# Mutations in a minibinder against a Streptomyces DUF3168 protein

The target is a DUF3168 domain-containing protein from Streptomyces.

Target sequence: MADMFAVDLALDLSPALPGAVLDTLRWHLGLGGTEPVDASPDPFPLLADRGPAAKIGGVLTGELHQAAEHWSLTARQEIHAELLSDLEPLLEMLAAHARWDGVIGQVRFYEEDVPELLVGREGRLVRVGLRVA

Starting binder: SEYEKALEALAEIIKDDPELQKQFEKFKSAGNPKEKLKELKPVMAKTYTQYLKQGKLKDADERFAFRKELKSIFKVLAKEIKSQ

Folding the sequences together gives this model.
Amino acid sequence: MADMFAVDLALDLSPALPGAVLDTLRWHLGLGGTEPVDASPDPFPLLADRGPAAKIGGVLTGELHQAAEHWSLTARQEIHAELLSDLEPLLEMLAAHARWDGVIGQVRFYEEDVPELLVGREGRLVRVGLRVA
Amino acid sequence: SEYEKALEALAEIIKDDPELQKQFEKFKSAGNPKEKLKELKPVMAKTYTQYLKQGKLKDADERFAFRKELKSIFKVLAKEIKSQ
């Protein structure tokens, strides 16, 4: 496929994470869960692909880890360009529940080396383009 | 009808998975359009994830094509349900 994006997520989630948000993440990861609460128009999970990622490199993953007082999410997914608009509400929900301000992930067009950073700031998603110096 | 054809297509896709068949029957037995739509979304999502778990989608092209097939079925079923 010519229009693939590498989506990498890595963040700690707020200790006050609502159960409905946690359920939505489990649903996207293919771990069960109930009806999602994000605003995605596509009813299909976006973080459930696994296995080798020949086009974007590495391995497709998705894990939700429970630490003592919070949850952490890591994921690496191969997302077709047609699905990016469906991914946006999920990314906004993650930024809204990120434990810390800062980078929560990145999105990179498969054929390029430079990603766009996904940054959570005061509960909002901010995208930061990078340029090779 | 397009609705009946979409139901038949989904039934064929899940024919070898008893748990998906159970969910599909729950969807079909729902008594009103709101409940039918509520039950349809989990059927579609679980069908995709079960195919992943069973190794039936071996590469990115197969995953994307199958997702598109399921989305087409969902749109047909949802359109008819919402028109009721």
């Amino acid at each position: 496929m010519a229009d693939m994006f590498a989506v990498d997520l890595a963040l700690d989630l707020s200790p006050a994470l609502p159960g409905a948000v946690l359920d939505t993440l489990r649903w996207h990861l293919g771990l069960g869960g109930t009806e999602p609460v994000d605003a995605s128009p596509d009813p299909f999970p976006l973080l459930a692909d696994r296995g080798p990622a020949a086009k974007i490199g590495g391995v497709l993953t998705g894990e939700l880890h429970q630490a003592a007082e919070h949850w952490s999410l890591t994921a690496r997914q191969e997302i077709h360009a047609e699905l990016l608009s469906d991914l946006e509400p999920l990314l906004e929900m993650l930024a809204a529940h990120a434990r810390w301000d800062g980078v929560i992930g990145q999105v990179r067009f498969y054929e390029e080396d430079v990603p766009e950073l996904l940054v959570g700031r005061e509960g909002r998603l901010v995208r930061v383009g990078l340029r090779v110096a | 009808s397009e609705y009946e054809k979409a139901l038949e297509a989904l039934a064929e896709i899940i024919k070898d998975d008893p748990e998906l068949q159970k969910q599909f029957e729950k969807f079909k037995s729902a008594g009103n359009p709101k409940e039918k739509l509520k039950e349809l979304k989990p059927v579609m999502a679980k069908t995709y994830t079960q195919y992943l778990k069973q190794g039936k989608l071996k590469d990115a092209d197969e995953r994307f094509a199958f997702r598109k097939e399921l989305k087409s079925i969902f749109k047909v079923l949802a359109k008819e349900i919402k028109s009721q």

All structures and binding outcomes here are computed predictions, not measurements.

## 1. A45S

The starting binder is the first reference. Its Ala45, on helix 3, rests against target Trp27. The serine mutant comes out behind in the prediction. It has no reliable pose, so a poor match between hydroxyl and aromatic ring is only a guess.

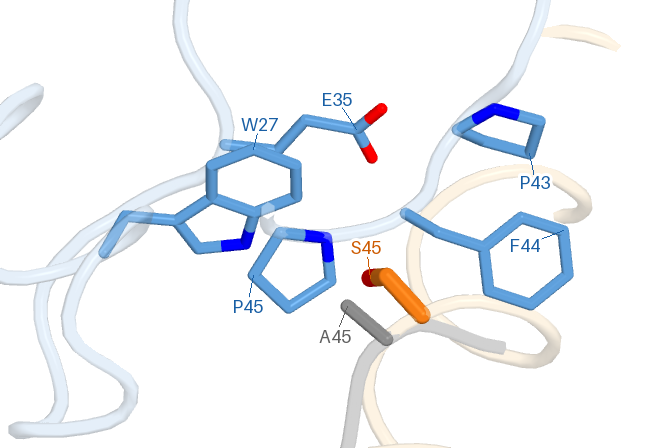
A45S, with the old side chain gray, the new one orange, and target residues including Trp27 and Pro45 blue. Dashes in these pictures mark polar contacts in a single prediction; the text follows the consensus of the predictions, so the two can differ.

## 2. A45S + K71R

Binder Ala45 touches target Trp27, and Lys71, on helix 4, lies against target Phe44. This pair falls behind the reference in the prediction. Ser45 hydrogen-bonds to Trp27, while Arg71 keeps Phe44 and forms salt bridges with target Asp42 and Asp86. These added contacts do not explain the loss, though serine also loses alone.

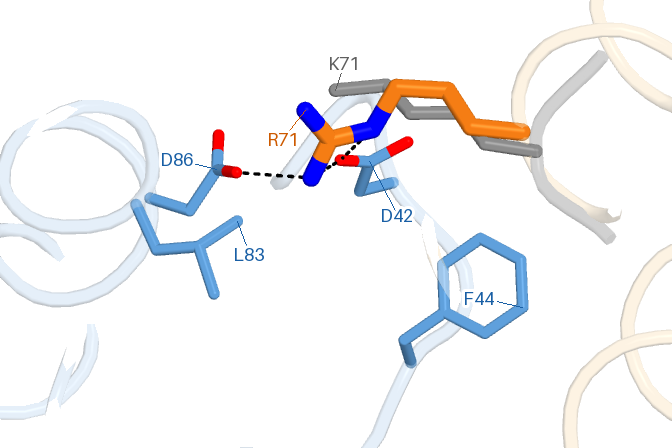
K71R beside target Asp42, Phe44, Leu83 and Asp86.

## 3. Y48R

Tyr48, on binder helix 3, leans on target Pro45 and hydrogen-bonds to target Asp49. The prediction puts arginine far behind. No dependable pose emerges; a long, charged side chain may fit poorly here despite the nearby acid.

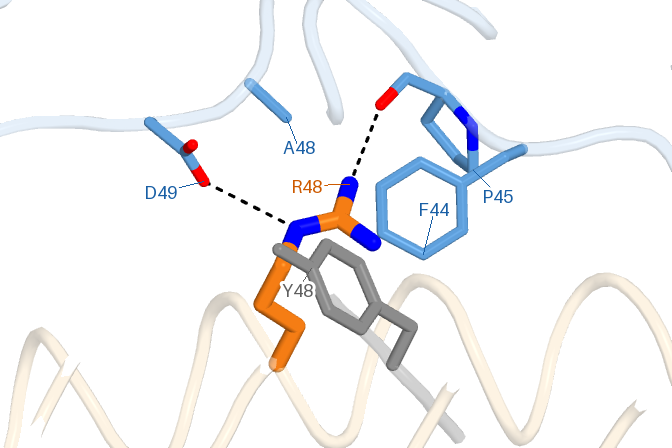
Y48R near target Phe44, Pro45, Ala48 and Asp49.

## 4. T49V + K53R

On binder helix 3, Thr49 grazes target Gly30, Pro45 and Ala48, and Lys53 just reaches Gly30. The mutant comes out ahead in the prediction and becomes the reference. Val49 still makes only light contact, while Arg53 hydrogen-bonds to the Gly30 backbone. That bond or the less polar valine could help, but their effects are not separated.

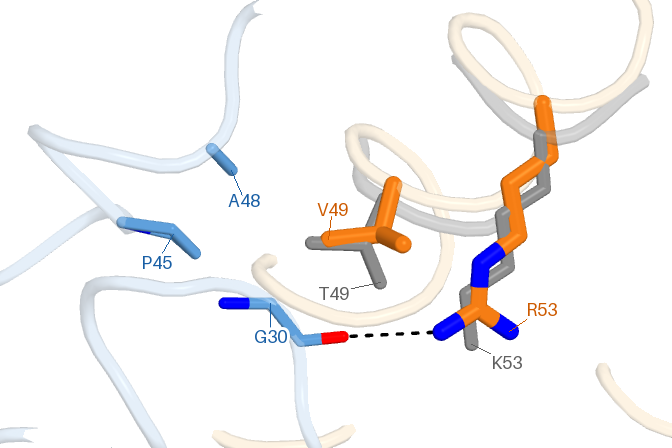
T49V + K53R with target Gly30, Pro45 and Ala48.

## 5. R53T + L70I

Binder Arg53 bonds to the backbone of target Gly30, and Leu70, on helix 4, sits against target Phe44. In the prediction, the pair lands far behind. Thr53 has no lasting target contact, Ile70 keeps Phe44, and binder Tyr48 and Val49 gain some packing. Threonine is probably too short to reach the target loop, although isoleucine's branching may also cost something in a helix.

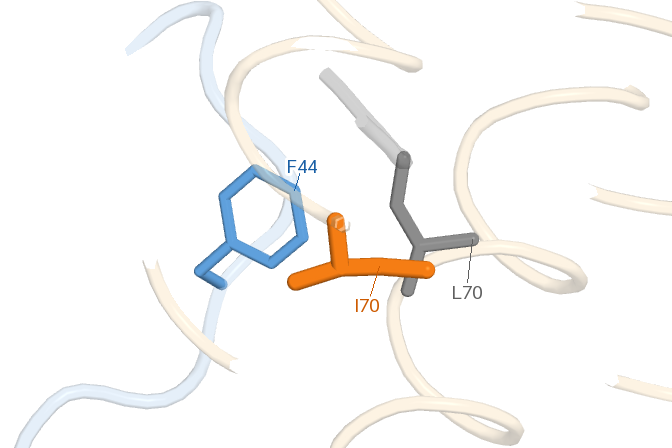
L70I next to target Phe44.

## 6. A45W

The methyl group of binder Ala45 meets target Trp27. With tryptophan there, the design comes out behind in the prediction. Trp45 still contacts Trp27, and binder Tyr48 and Arg67 gain contacts around target Asp42 and Phe44. The contacts give no clear cause, though the large ring may shift how the helix sits.

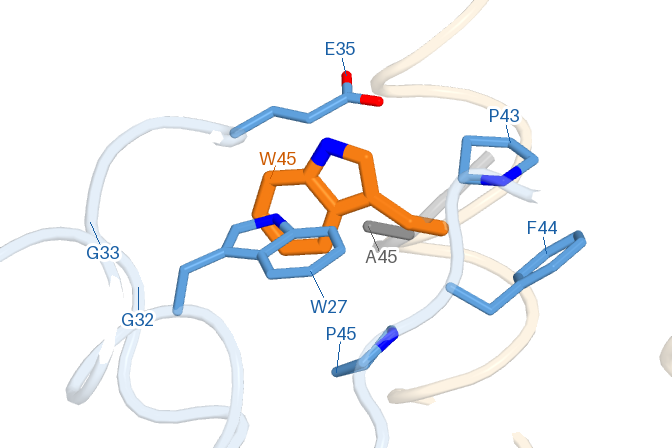
A45W among target residues including Trp27, Glu35 and Phe44.

## 7. A45S

Serine again replaces binder Ala45 against target Trp27, now with Val49 and Arg53 present. The mutant ends up behind in the prediction. Ser45 stays on Trp27 without a hydrogen bond to it, and binder Tyr48 gains packing with target Phe44 and Pro45. The site plausibly prefers a small nonpolar group, and alanine also favors a helix more than serine does.

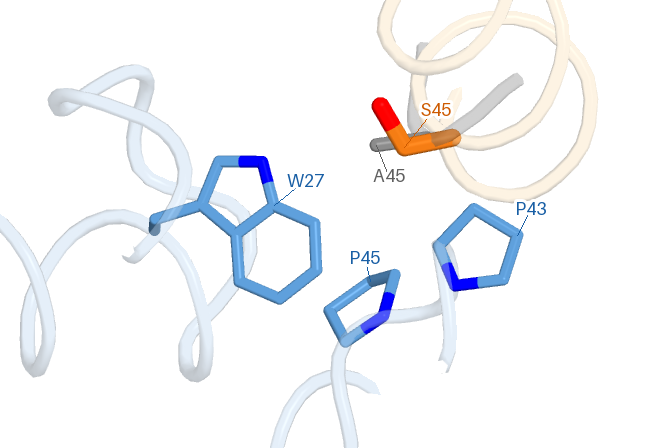
A45S facing target Trp27, Pro43 and Pro45.

## 8. D61E + K71R

On binder helix 4, Asp61 skims target Ala2 and Met4, while Lys71 lies along target Asp42 and Phe44. The prediction places this mutant behind the reference. Glu61 remains peripheral, and Arg71 forms salt bridges with target Asp42 and Asp86 but gives up lysine's packing. Both mutants carrying Arg71 lose despite these bridges, but each has a second mutation, so the cause is unresolved.

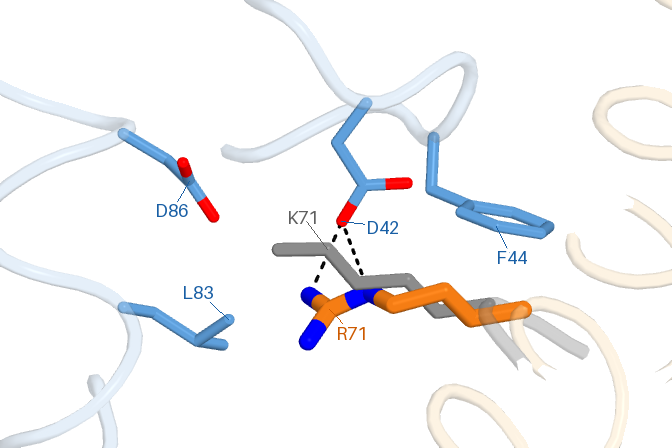
K71R with target Asp42, Phe44 and Asp86 around it.

## 9. K38M

Lys38, on binder helix 3, has no persistent contact with the target. Methionine comes out far behind in the prediction. Met38 only brushes target Glu35, so direct contacts do not account for the drop. Lysine may supply longer-range attraction to this acidic region.

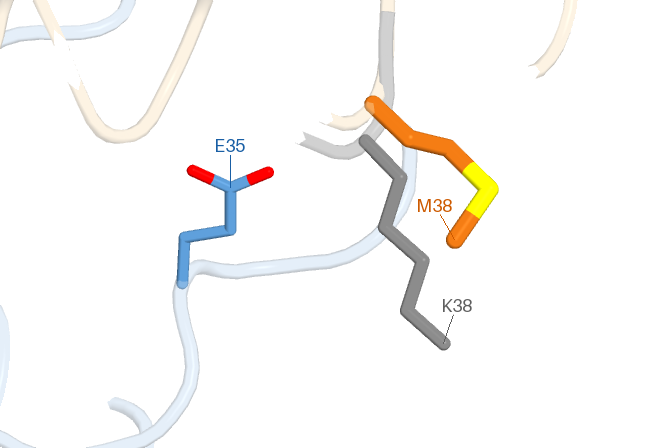
K38M near target Glu35.

## 10. Y48Q

In the reference, binder Tyr48 hydrogen-bonds to target Asp49. Glutamine comes out far ahead in the prediction, and Y48Q joins T49V + K53R in the new reference.

Gln48 lies against target Phe44 and hydrogen-bonds to the backbone of target Pro45. Binder Arg53 now bonds to the backbones of target Leu29 and Ala48, though it approaches the like charge of target Arg50, and binder Arg63 loses its packing against Asp49. The slimmer, neutral amide probably suits the loop backbone and lets helix 3 settle more favorably.

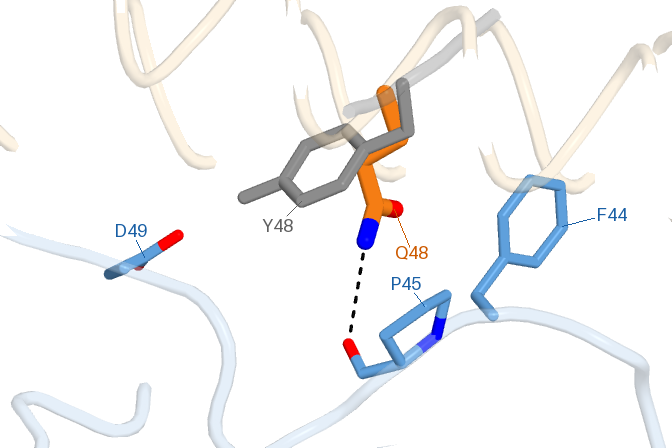
Y48Q alongside target Phe44, Pro45 and Asp49.

## 11. R53Q + K58H

Binder Arg53 bonds to the backbones of target Leu29 and Ala48 and rests on target Arg50. Lys58, in a binder loop, lightly touches target Ala54. The pair finishes behind in the prediction. Gln53 keeps the Arg50 contact but neither bond, His58 stays marginal, and binder Pro42 leaves target Trp27. The lost bonds may outweigh any relief of charge repulsion, although His58 could contribute.

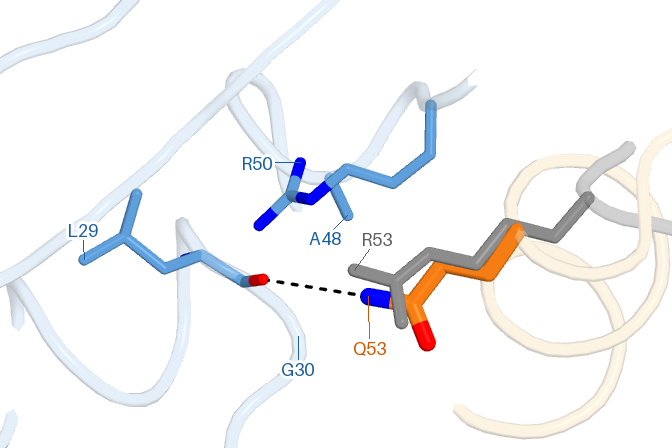
R53Q with target Leu29, Gly30, Ala48 and Arg50.

## 12. R63P + F74Y

On binder helix 4, Arg63 forms a salt bridge with target Asp49, and Phe74 covers target Asp42, Pro43 and Phe44. The prediction leaves this mutant far behind. Its placement on the target is uncertain. Proline removes the charge and probably distorts the helix, but a cost from the tyrosine hydroxyl cannot be excluded.

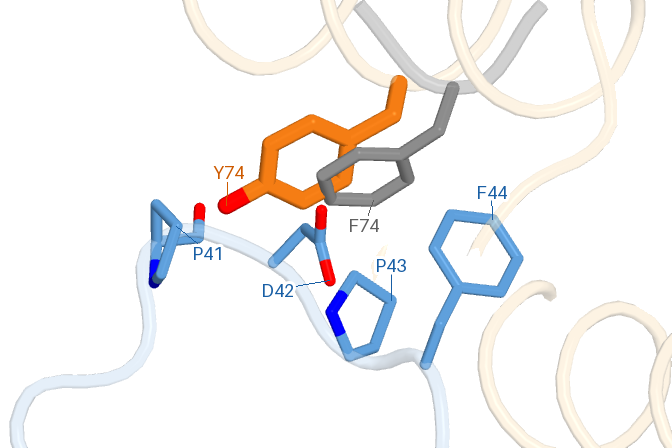
F74Y, with the mutant overlaid on the reference pose, near target Asp42, Pro43 and Phe44.

## 13. A45I + Q48V

Binder Ala45 contacts target Trp27 and Pro45, while binder Gln48 touches target Phe44 and bonds to the Pro45 backbone. Together the mutations come out far behind in the prediction. Both new side chains meet Phe44, but valine cannot make the hydrogen bond. Binder Lys41, Pro42 and Arg53 lose contacts as Ala60 and Arg63 gain others, suggesting that the branched residues shift the binder.

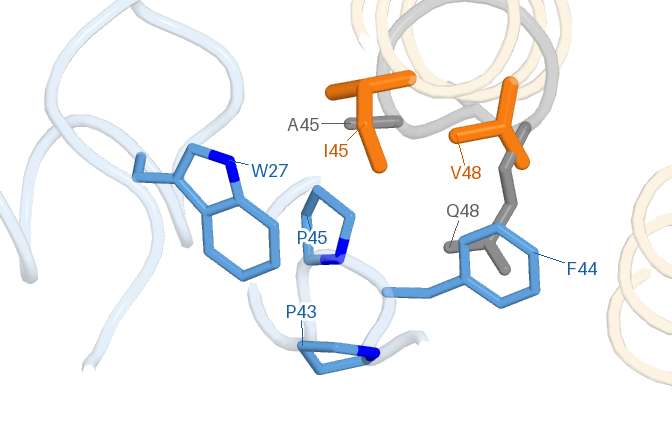
A45I + Q48V against target Trp27, Pro43, Phe44 and Pro45.

## 14. Q48Y + A60Y

Binder Gln48 engages target Phe44 and the Pro45 backbone, and Ala60, on helix 4, nestles against target Met4 and Lys55. The double tyrosine mutant drops far behind in the prediction. It yields no trustworthy pose. Undoing Y48Q is a likely cause, and a ring at position 60 may add crowding.

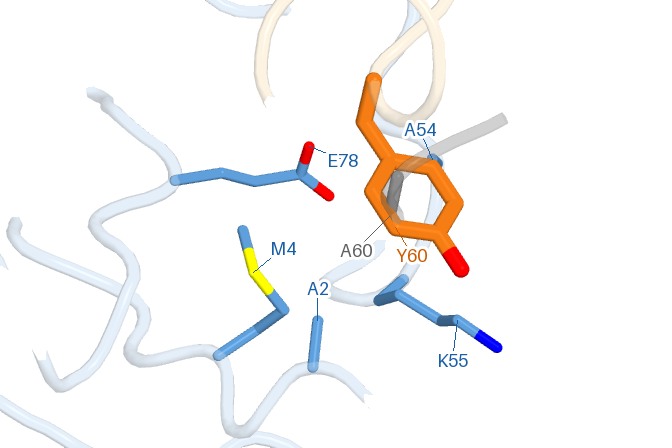
A60Y near target residues including Met4, Lys55 and Glu78.

## 15. R63H + K71H

Binder Arg63 pairs with target Asp49, while binder Lys71 bridges target Asp42 and Asp86 and touches Phe44. The histidines come out far behind in the prediction. The mutant cannot be placed reliably. Histidine is shorter and mostly uncharged at neutral pH, so it probably cannot sustain the salt bridges, though each position's share is unknown.

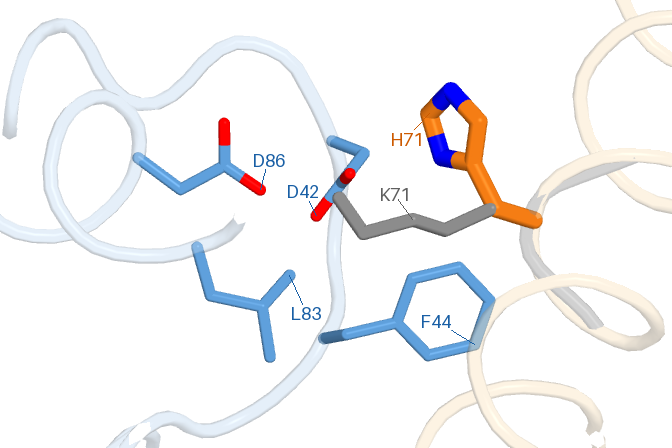
K71H, with the mutant superimposed on the reference pose, beside target Asp42, Phe44 and Asp86.

## 16. P42K

Pro42, on binder helix 3, sits against target Trp27. Lysine puts the design far behind in the prediction. Lys42 still reaches Trp27, but binder Arg53 loses its packing with target Arg50, as does binder Phe74 with target Asp42 and Phe44. These distant losses suggest that the rigid proline helps set the binder's orientation.

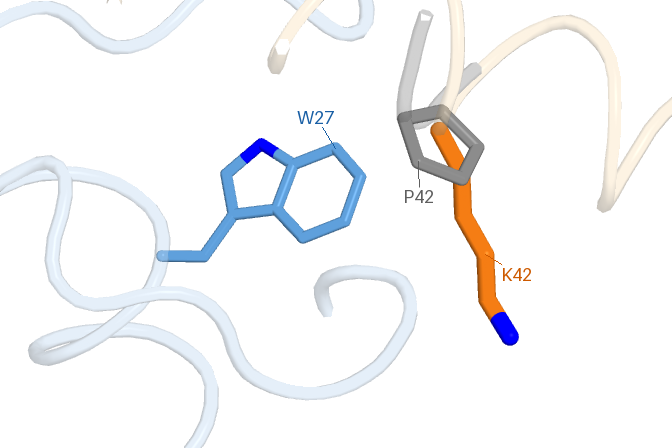
P42K next to target Trp27.

## 17. K22A

Lys22 lies on binder helix 2 and makes no regular contact with the target. The alanine mutant comes out behind in the prediction. Ala22 makes none either, so the interface offers no explanation; overall charge or the binder's own fold may be involved.

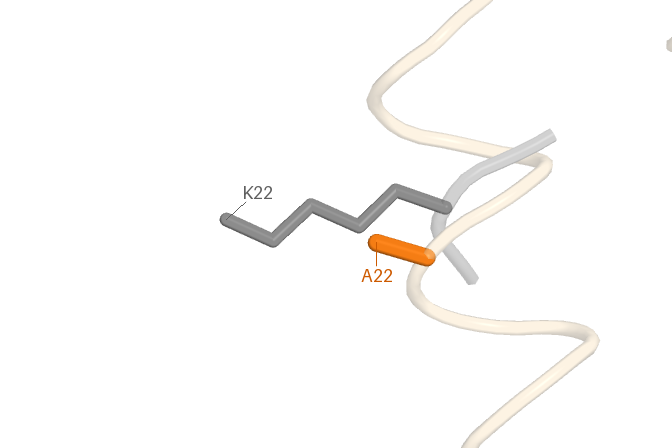
K22A, with no target residue close enough to show.

## What the predictions favor

The best design is mutant 10, which carries Y48Q + T49V + K53R. It comes out far ahead of the start in the prediction, with a confidently modelled interface.

Final binder: SEYEKALEALAEIIKDDPELQKQFEKFKSAGNPKEKLKELKPVMAKTQVQYLRQGKLKDADERFAFRKELKSIFKVLAKEIKSQ

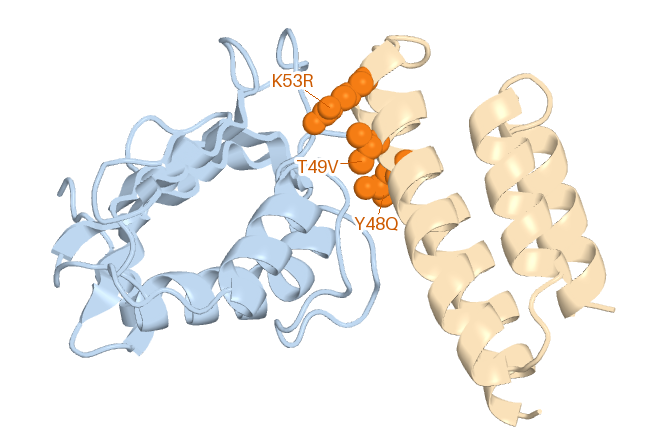
The final complex, with the target pale blue, the binder pale orange and the mutated side chains as orange spheres.

The predictions favor a binder whose helices 3 and 4 enclose the target loop from Asp42 to Pro45. Binder Met44, Leu70 and Phe74 give target Phe44 nonpolar cover, and a neutral glutamine at 48 bonds to the loop's backbone, the only gain traced to a single mutation. Against target Trp27, the preferred binder residues are a rigid proline at 42 and a small alanine at 45. Binder Val49, Ala60 and Phe64 extend the packing.

Around this core, the predictions favor long, positive side chains on the binder: Lys41 for target Glu35, Arg63 and Arg67 for target Asp49, Lys71 for target Asp42 and Asp86, and Arg53 for backbone hydrogen bonds.

They disfavor serine or tryptophan at 45, arginine or tyrosine at 48, lysine at 42, and replacing Lys38 with methionine or Lys22 with alanine, even though neither lysine holds a target contact. Replacing binder Arg53, Arg63 or Lys71 also looks unfavorable, though that evidence comes only from paired mutations.